# A nanobody against Entamoeba nuclear transport factor 2

Target: MSQEQLIQFATQFVNVFYNAFDTNKANLANFFQQMSTLTFETSTVQGQQAVLEKIQSLPFSSTKHVVSVIDAQQIPSNGVTMVLIKVIGKLSIDNENPHLFTETFVLAQNNGNWFVLNDIMRLADI

Starting binder (numbered sequentially, not by an antibody scheme): QVQLQESGGGLVQPGGSLRLSCAASGTDYIILDAGWYRQAPGKERELVASISVLDGIKYAESVEGRFTISRDNVKNTLYLQMNSLKPEDTAMYYCRDFLLGSWGQGTQVTVSS

A model of the two together, with the target as the first chain:
């Protein structure tokens, strides 16, 4: 498996994820499961429902993620394939000036489907 | 929204061949990690073949050597070439995209003499 193919896979995940986040957060449900953990800034929640509630509780009516960098690595494992994804970009909230953000995902498979095992999101304004 | 459309099923005699297709439509999304499943009457849906950018190609033992999964990135289409078909291969065949978790509507394959 080539690094080019891995980046293509990661890019497609990131695009689908942020499109759902920015247009209809309910569509993120398929990406989170009982073992999923989200750290958003300093808040950490675990479980599909808790993650969705955290994302849906954000106080603003619109967001726009603009991705600048995507890096990906396959995580070595015995019979379990996982992908580490690092995203850097800008996040606009309610059409205000965008914030620099970074987000790190670990993707894993359950019953054939890829899901987010870990998600760490941080606004990174200097 | 990405939608998956299976085609290529039909009635065939034992020993015959069929080629199933699963095409994605809607956006710029490209099928990368996907598989073919089948469900015979009264049985559970089972994975027949899968292709993954990370894990490569895998087959169920019952079809290995007879079926071939492949992907055409230009046509954005997943294929299942089925050779040496047996009555036991009779089932509804479904494609599934492993990133989206979506299914196609299915295509019927019937192998009878």
């Amino acid at each position: 498996m080539s690094q080019e193919q891995l980046i293509q896979f990661a890019t497609q995940f990131v695009n689908v994820f942020y499109n759902a986040f920015d247009t209809n957060k309910a569509n993120l449900a398929n990406f989170f499961q009982q073992m999923s953990t989200l750290t958003f800034e300093t808040s950490t929640v675990q479980g599909q429902q808790a993650v969705l509630e955290k994302i849906q509780s954000l106080p603003f009516s619109s967001t726009k993620h603009v991705v600048s960098v995507i890096d990906a690595q396959q995580i070595p494992s015995n019979g379990v394939t996982m992908v580490l994804i690092k995203v850097i970009g800008k996040l606009s909230i309610d059409n205000e000036n965008p914030h620099l953000f970074t987000e790190t995902f670990v993707l894993a498979q359950n019953n054939g489907n890829w899901f987010v095992l870990n998600d760490i999101m941080r606004l990174a304004d200097i | 929204q990405v939608q998956l459309q299976e085609s290529g099923g039909g009635l065939v005699q034992p020993g015959g061949s069929l080629r199933l297709s699963c095409a994605a439509s809607g956006t710029d999304y490209i099928i990368l990690d996907a598989g073919w499943y089948r469900q015979a009457p009264g049985k559970e849906r089972e994975l027949v073949a899968s292709i993954s950018v990370l894990d490569g190609i895998k087959y169920a033992e019952s079809v290995e050597g007879r079926f071939t999964i492949s992907r055409d990135n230009v046509k954005n289409t997943l294929y299942l070439q089925m050779n040496s078909l047996k009555p036991e291969d009779t089932a509804m065949y479904y494609c599934r995209d492993f990133l989206l978790g979506s299914w196609g509507q299915g295509t019927q394959v019937t192998v009878s003499s």

All structures and outcomes here are computed, not measured.

## Round 1

Q: Binder Asp33 touches target Phe9 and hydrogen-bonds to Trp114; binder Leu54 contacts target Met1, Thr81, Val83 and Trp114. Does p.Asp33Glu + p.Leu54Ile leave predicted binding unchanged?

A: No, it goes up, and this becomes the baseline. Glu33 keeps its contacts and also packs against target Trp114, perhaps helped by its extra methylene. Ile54 trades target Met1 and Val83 for Phe9. Either change could be responsible.

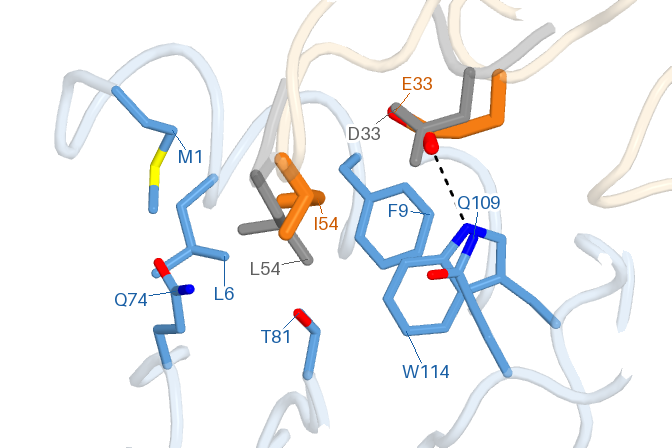
Binder p.Asp33Glu + p.Leu54Ile (old side chains gray, new orange) near target Phe9, Thr81 and Trp114 (blue). These views use one predicted model apiece and draw its polar contacts as dashes; only those that persist from model to model count as bonds in the text.

## Round 2

Q: Binder Ile54 contacts target Phe9, Thr81 and Trp114. In CDR3, Arg96 hydrogen-bonds to target Asn113, Phe98 meets target Gly112 and Trp114, and Leu99 touches target Gln12 and Phe13. Would p.Ile54Tyr + p.Arg96Gln + p.Phe98Trp + p.Leu99Met be expected to raise or lower binding?

A: Lower it, most likely. Tyr54 adds target Met1, Leu6, Gln74 and Val83, Met99 adds target Phe9, and Gln96 and Trp98 preserve their contacts. Binder Asp55 loses its hydrogen bond to target Thr81, but the cause is unresolved.

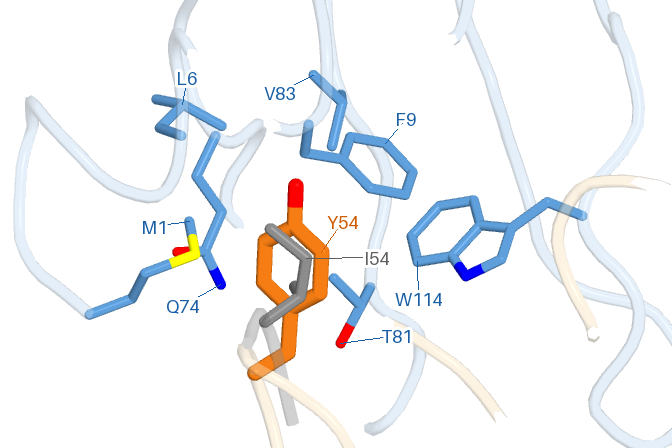
Binder p.Ile54Tyr near target Leu6, Phe9 and Val83.

## Round 3

Q: Binder Leu32 and Leu99 rest on the target helix bearing Gln8, Gln12 and Phe13. I need to at least match the baseline's predicted binding. Does p.Leu32Arg + p.Leu99Ala clear that bar?

A: No, it falls far short, with no reliable docking. Adding charge while removing hydrophobic bulk may undermine packing on this helix.

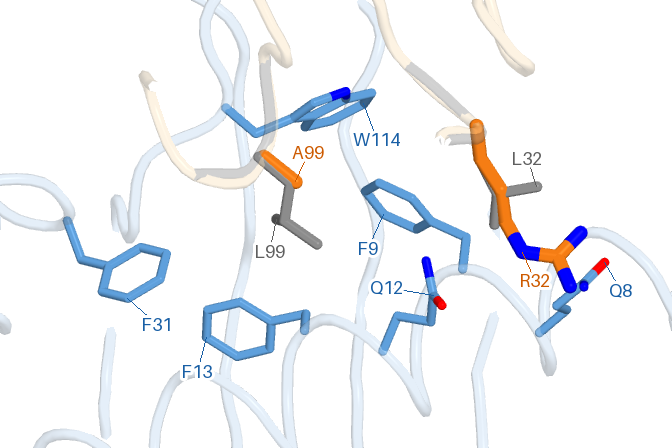
Binder p.Leu32Arg + p.Leu99Ala, overlaid on the earlier pose, near target Gln8, Gln12 and Phe13.

## Round 4

Q: Binder Leu32 touches target Gln8 and Gln12, and binder Leu100 touches target Val16. Does p.Leu32Pro + p.Leu100Ile leave modelled binding unchanged?

A: No, it drops sharply, and the placement is uncertain. Proline restricts the backbone and lacks an amide hydrogen, so it may distort CDR1.

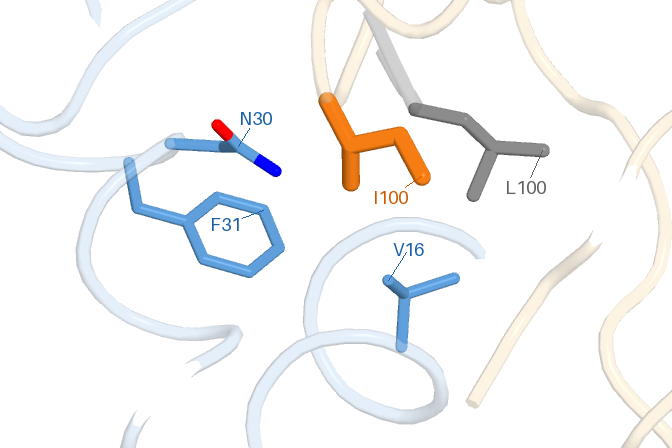
Binder p.Leu100Ile near target Val16 and Phe31.

## Round 5

Q: Binder Asp28 grazes target Gln12, which Ile30's backbone hydrogen-bonds; binder Phe98 meets target Gly112 and Trp114, and Leu99 touches target Gln12 and Phe13. Should p.Asp28Leu + p.Ile30Met + p.Phe98Thr + p.Leu99Met raise or lower predicted binding?

A: Lower it, by a lot. Leu28 finds no stable partner, Thr98 packs on target Asn113 instead of Gly112, and Met99 adds target Phe9. The backbone bonds survive, and the contacts do not explain the drop.

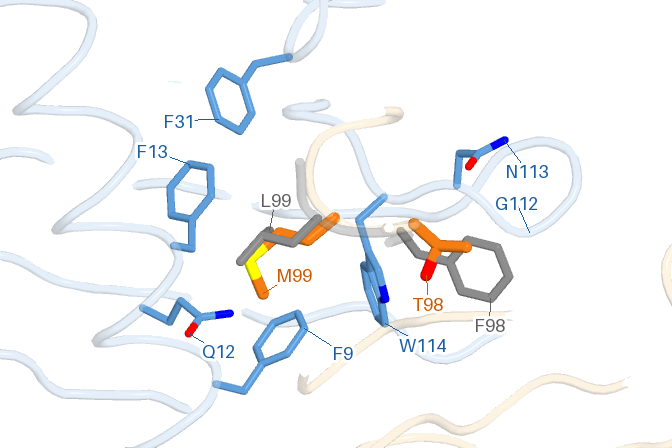
Binder p.Phe98Thr + p.Leu99Met near target Phe9, Gly112 and Asn113.

## Round 6

Q: Binder Phe98 packs on target Gly112 and pairs backbones with Trp114; binder Leu99 touches target Gln12 and Phe13. Does p.Phe98Asn + p.Leu99Ile at least match the baseline's predicted binding?

A: Yes, and surpasses it, becoming the baseline. Asn98 adds a hydrogen bond to target Gly112's backbone and touches Asn113, while Ile99 reaches target Phe9. Branched hydrocarbon against an aromatic ring plausibly helps. Binder Tyr37 and Leu47 also engage target Asn111, and Leu32's backbone bonds to target Gln12, though binder Leu100 leaves target Val16.

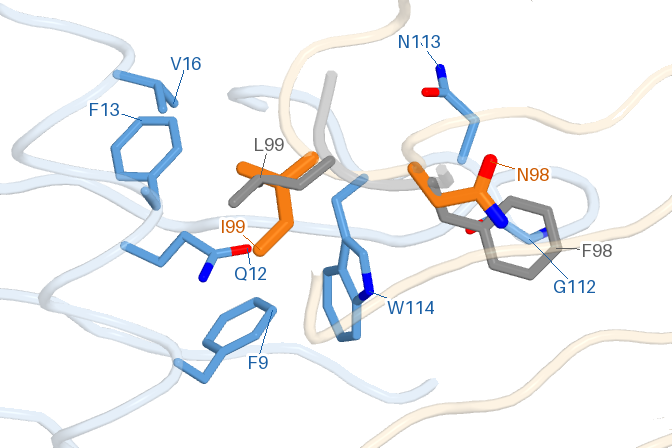
Binder p.Phe98Asn + p.Leu99Ile near target Phe9, Phe13 and Gly112.

## Round 7

Q: Binder Glu33 and Ile54 both touch target Phe9 and Trp114, and Ile54 now also reaches target Met1 and Leu6. Does p.Glu33Asp + p.Ile54Phe leave predicted binding unchanged?

A: No, it falls steeply. Phe54 adds target Gln74, Thr81 and Val83, but the shorter Asp33 loses target Phe9, a possible cause. The contacts with target Asn111 and binder Leu32's backbone bond also disappear.

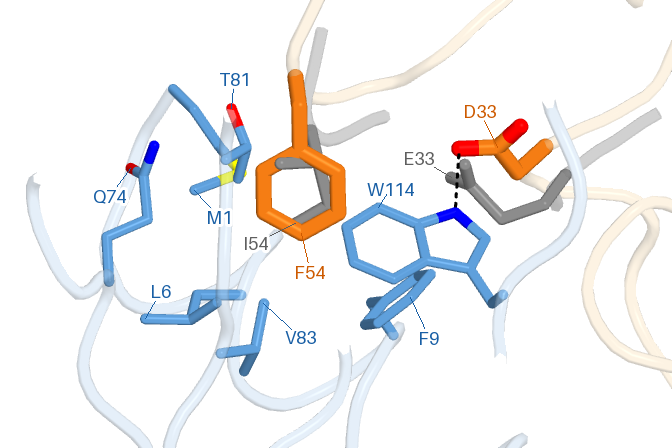
Binder p.Glu33Asp + p.Ile54Phe near target Phe9, Val83 and Trp114.

## Round 8

Q: Binder Glu33 and Ile54 share target Phe9 and Trp114. Relative to the baseline, would p.Glu33Asp + p.Ile54Leu be expected to raise or lower binding?

A: Lower it, greatly. Leu54 keeps its neighbours and adds target Thr81, while Asp33 again loses target Phe9. This reverses round 1 and supports its result, without separating the changes.

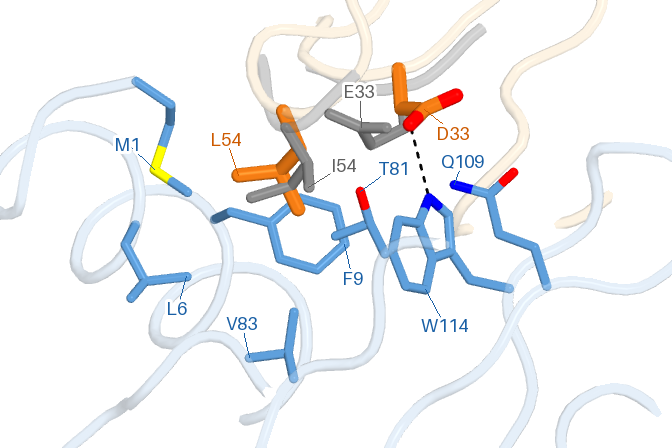
Binder p.Glu33Asp + p.Ile54Leu near target Phe9, Thr81 and Trp114.

## Round 9

Q: Binder Glu33 bridges target Phe9 and Trp114, and binder Asp55 hydrogen-bonds to target Thr81. I want predicted binding no weaker than the baseline's. Does p.Glu33Asp + p.Asp55Glu qualify?

A: No, it falls well short. Asp33 loses target Phe9, and Glu55 only brushes target Val80, Thr81 and Gln109. Both acids keep their charge, so reach probably matters.

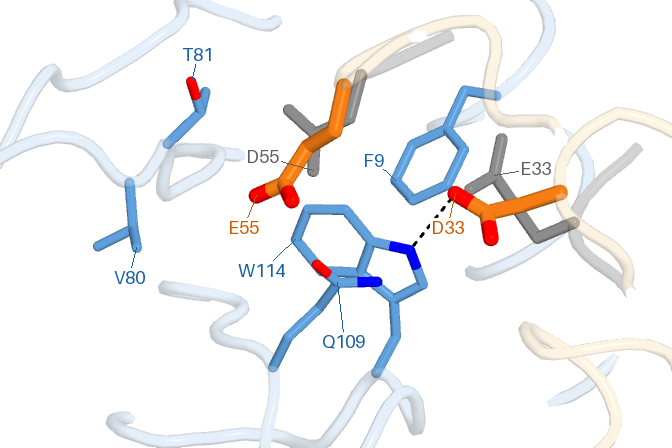
Binder p.Glu33Asp + p.Asp55Glu near target Phe9, Thr81 and Trp114.

## Round 10

Q: Binder Ile31 grazes target Gln12, Glu33 bridges target Phe9 and Trp114, Asp55 bonds to target Thr81, and Ile99 touches target Phe9, Gln12 and Phe13. Does p.Ile31Leu + p.Glu33Asp + p.Asp55Glu + p.Ile99Leu leave computed binding unchanged?

A: No, it plunges. Leu31 has no lasting contact, and Leu99 trades target Gln12 for Trp114. Glu55 keeps the bond to target Thr81 this time, which points suspicion toward Asp33, again parted from target Phe9.

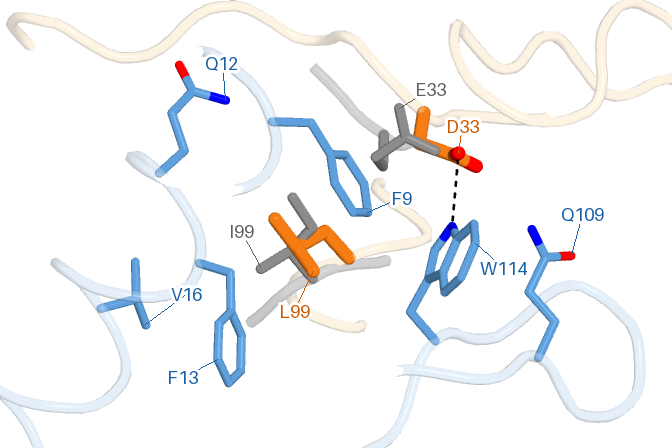
Binder p.Glu33Asp + p.Ile99Leu near target Phe9, Gln12 and Trp114.

## Round 11

Q: Binder Tyr29 lies on target Gln12 and Val16; binder Ile54 contacts target Met1, Leu6, Phe9 and Trp114. Would p.Tyr29Phe + p.Ile54Phe be expected to raise or lower binding?

A: Lower it, substantially. Phe29 keeps its partners and Phe54 spreads as in round 7. A larger footprint evidently guarantees nothing, and these contacts leave the decline unexplained.

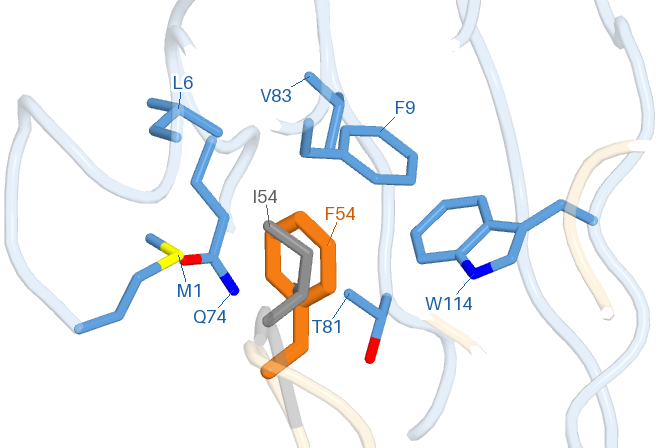
Binder p.Ile54Phe near target Leu6, Phe9 and Val83.

## Round 12

Q: Binder Ile30's backbone bonds to target Gln12, and binder Glu33 bridges target Phe9 and Trp114. Does p.Ile30Lys + p.Glu33Asp at least equal the baseline's predicted binding?

A: No, it falls far below. Lys30 retains the backbone bond, while Asp33 holds only target Trp114. The shortened acid is again a suspect, though lysine may contribute.

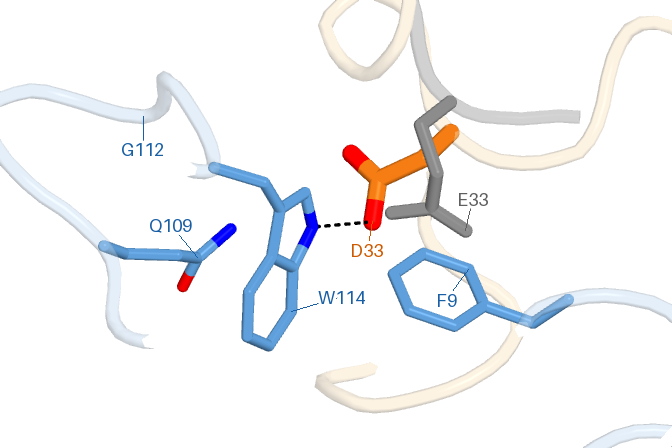
Binder p.Glu33Asp near target Phe9 and Trp114.

## Round 13

Q: Binder Tyr29 covers target Gln12 and Val16; binder Gly101 skims target Asn30 and Asn113. Does p.Tyr29Phe + p.Gly101Ser leave predicted binding unchanged?

A: No, it drops sharply. Phe29 packs as before and Ser101 touches target Asn30. Round 11 also removes the tyrosine hydroxyl, so it may matter, although no contact shows why.

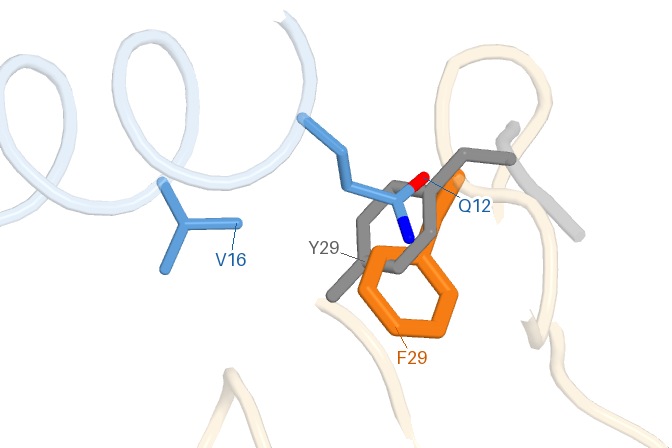
Binder p.Tyr29Phe near target Gln12 and Val16.

## Round 14

Q: Binder Leu32 touches target Gln8 and Gln12, Asp55 bonds to target Thr81, Arg96 bonds to target Asn113, and Gly101 skims target Asn30 and Asn113. Should p.Leu32Gln + p.Asp55Ala + p.Arg96Lys + p.Gly101Phe raise or lower modelled binding?

A: Lower it, heavily. Gln32 hydrogen-bonds to both target glutamines, Lys96 keeps its bond, and Phe101 packs on target Asn30, Phe31 and Asn113. Ala55 cannot bond to target Thr81. The new polar contacts may not repay the loss of leucine's hydrophobic surface.

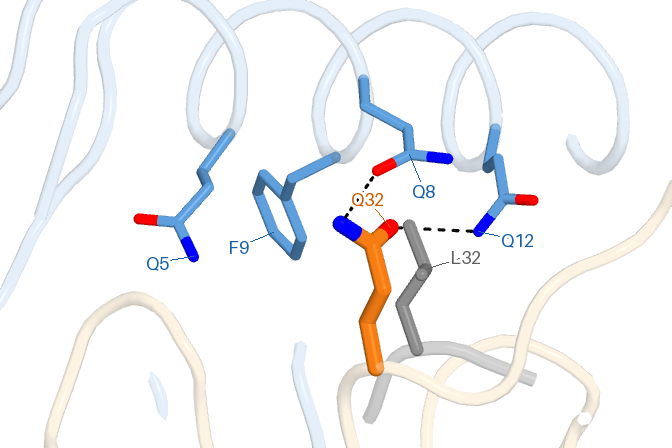
Binder p.Leu32Gln near target Gln8, Phe9 and Gln12.

## Round 15

Q: Binder Val53 rests on target Phe9; binder Gly101 skims target Asn30 and Asn113. I need at least the baseline's predicted binding. Does p.Val53Ala + p.Gly101Arg deliver it?

A: No, it misses widely. Arg101 hydrogen-bonds to the backbone at target Asn30 and Trp114, but Ala53 leaves target Phe9. Lost packing or the added charge may outweigh those bonds.

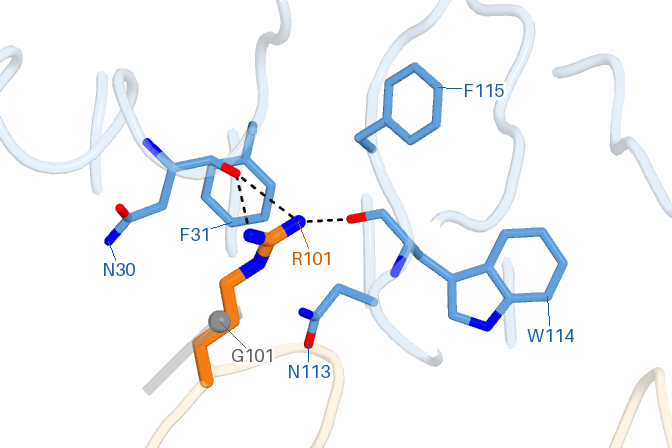
Binder p.Gly101Arg near target Asn30, Asn113 and Trp114.

## Round 16

Q: Binder Ile54 contacts target Met1, Leu6, Phe9 and Trp114; binder Arg96 bonds to target Asn113. Does p.Ile54Thr + p.Arg96Asp leave predicted binding unchanged?

A: No, it falls steeply, with no trustworthy pose. Threonine probably covers the hydrophobic patch poorly, and aspartate reverses the charge while shortening the reach.

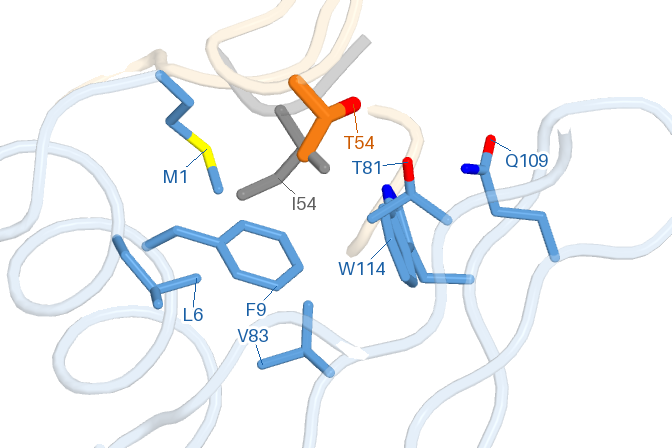
Binder p.Ile54Thr near target Leu6, Phe9 and Trp114.

## Round 17

Q: Binder Glu33, Ile54 and Ile99 surround target Phe9, and binder Gly101 skims target Asn30 and Asn113. Would p.Glu33Asp + p.Ile54Met + p.Ile99Gly + p.Gly101Asp be expected to raise or lower binding?

A: Lower it, drastically, and no dependable pose emerges. Glycine removes a hydrophobic side chain and loosens CDR3, plausibly compounding the shorter acid at binder position 33.

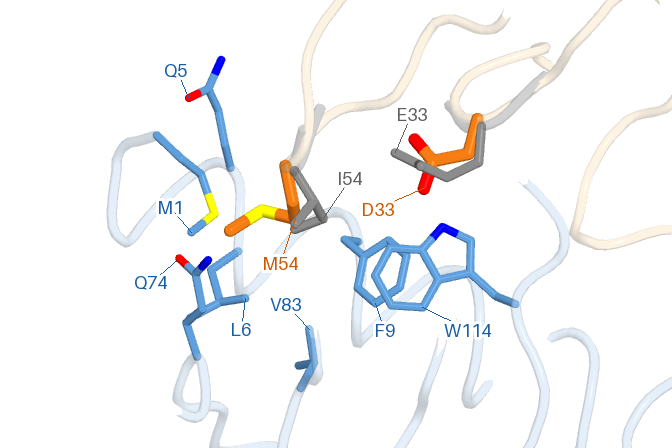
Binder p.Glu33Asp + p.Ile54Met, overlaid on the earlier pose, near target Phe9 and Trp114.

## Round 18

Q: Binder Ile54 contacts target Met1, Leu6, Phe9 and Trp114, Asp55 bonds to target Thr81, Asn98 holds target Gly112 to Trp114, and Gly101 skims target Asn30 and Asn113. Does p.Ile54Phe + p.Asp55Trp + p.Asn98Trp + p.Gly101Gln at least match the baseline's predicted binding?

A: Yes, and surpasses it, becoming the baseline. Phe54 adds target Gln74, Thr81 and Val83, and Trp55 packs on target Thr81, Gln109 and Trp114. Trp98 keeps the bonds to the target backbone, and uncharged Gln101 adds others at target Asn30 and Trp114.

Phe54, Trp98 and similar bonds from binder position 101 all appear in earlier setbacks, so the benefit probably depends on the combination. The contacts with target Asn111 and binder Leu32's backbone bond vanish here too, suggesting they are dispensable.

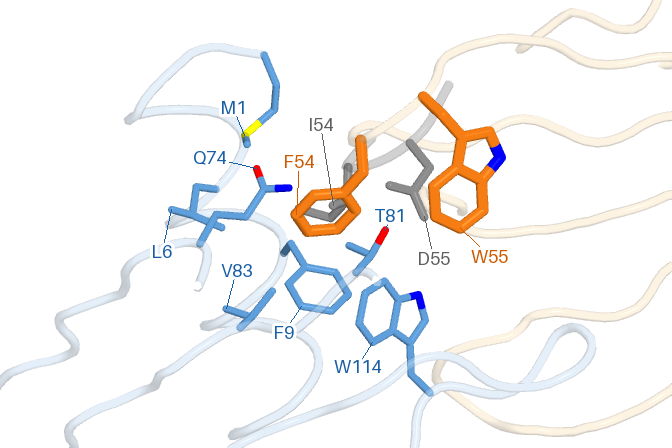
Binder p.Ile54Phe + p.Asp55Trp near target Phe9, Thr81 and Trp114.

## Round 19

Q: Binder Ile30's backbone bonds to target Gln12, Phe54 spans the patch around target Phe9, Arg96 bonds to target Asn113, and Gln101 bonds to target Asn30 and Trp114. Does p.Ile30Phe + p.Phe54Ile + p.Arg96Asn + p.Gln101Ala leave predicted binding unchanged?

A: No, it drops greatly, and the binder shifts. Phe30 keeps its bond, but Ile54 covers less, Asn96 loses steady contact and Ala101 loses its hydrogen bonds. Binder Trp98 also leaves target Gly112. Shortening several anchors together probably explains this.

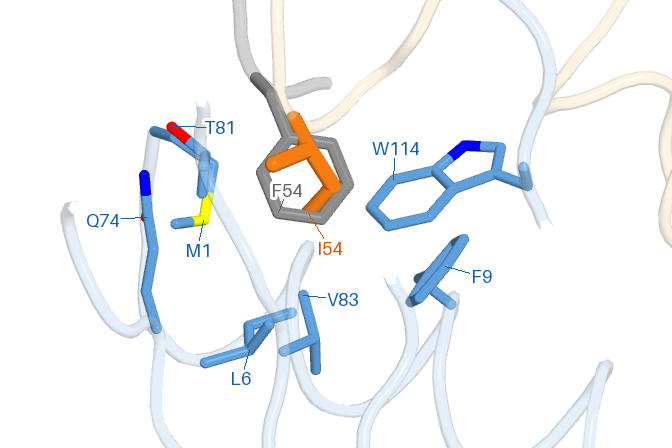
Binder p.Phe54Ile near target Leu6, Phe9 and Val83.

## What the predictions favor

The best design comes from round 18, with a confidently modelled interface and far better predicted binding than the start. It carries p.Asp33Glu + p.Leu54Phe + p.Asp55Trp + p.Phe98Trp + p.Leu99Ile + p.Gly101Gln.

Final sequence: QVQLQESGGGLVQPGGSLRLSCAASGTDYIILEAGWYRQAPGKERELVASISVFWGIKYAESVEGRFTISRDNVKNTLYLQMNSLKPEDTAMYYCRDWILQSWGQGTQVTVSS

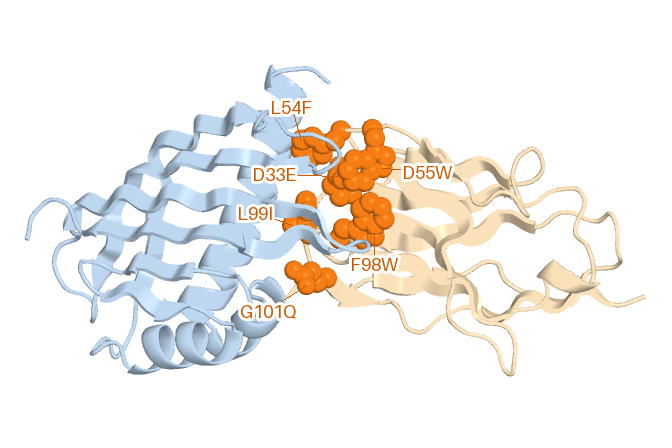
The final complex, with the target pale blue, the binder pale orange and side chains that differ from the start as orange spheres.

The predictions favor enclosing target Phe9 and Trp114. Binder position 33 suits glutamate, long enough to touch both and hydrogen-bond to the tryptophan. Aromatic Phe54 and Trp55, in their final combination, cover the adjoining surface out to target Thr81, Val83 and Gln109. Along the target helix from Gln8 to Val16, the favored binder residues are Tyr29 and the aliphatic Leu32, Ile99 and Leu100, with Ile30's backbone bonding to target Gln12.

Target Asn30 and Gly112 to Trp114 call for hydrogen-bond donors, supplied by binder Arg96, Trp98 and Gln101, and for backbone pairing with position 98.

The predictions argue against binder aspartate at 33, phenylalanine at 29, polar residues or proline at 32, small residues at 53, 54 or 99, and replacing Arg96. No change is tested alone, so each preference remains an inference.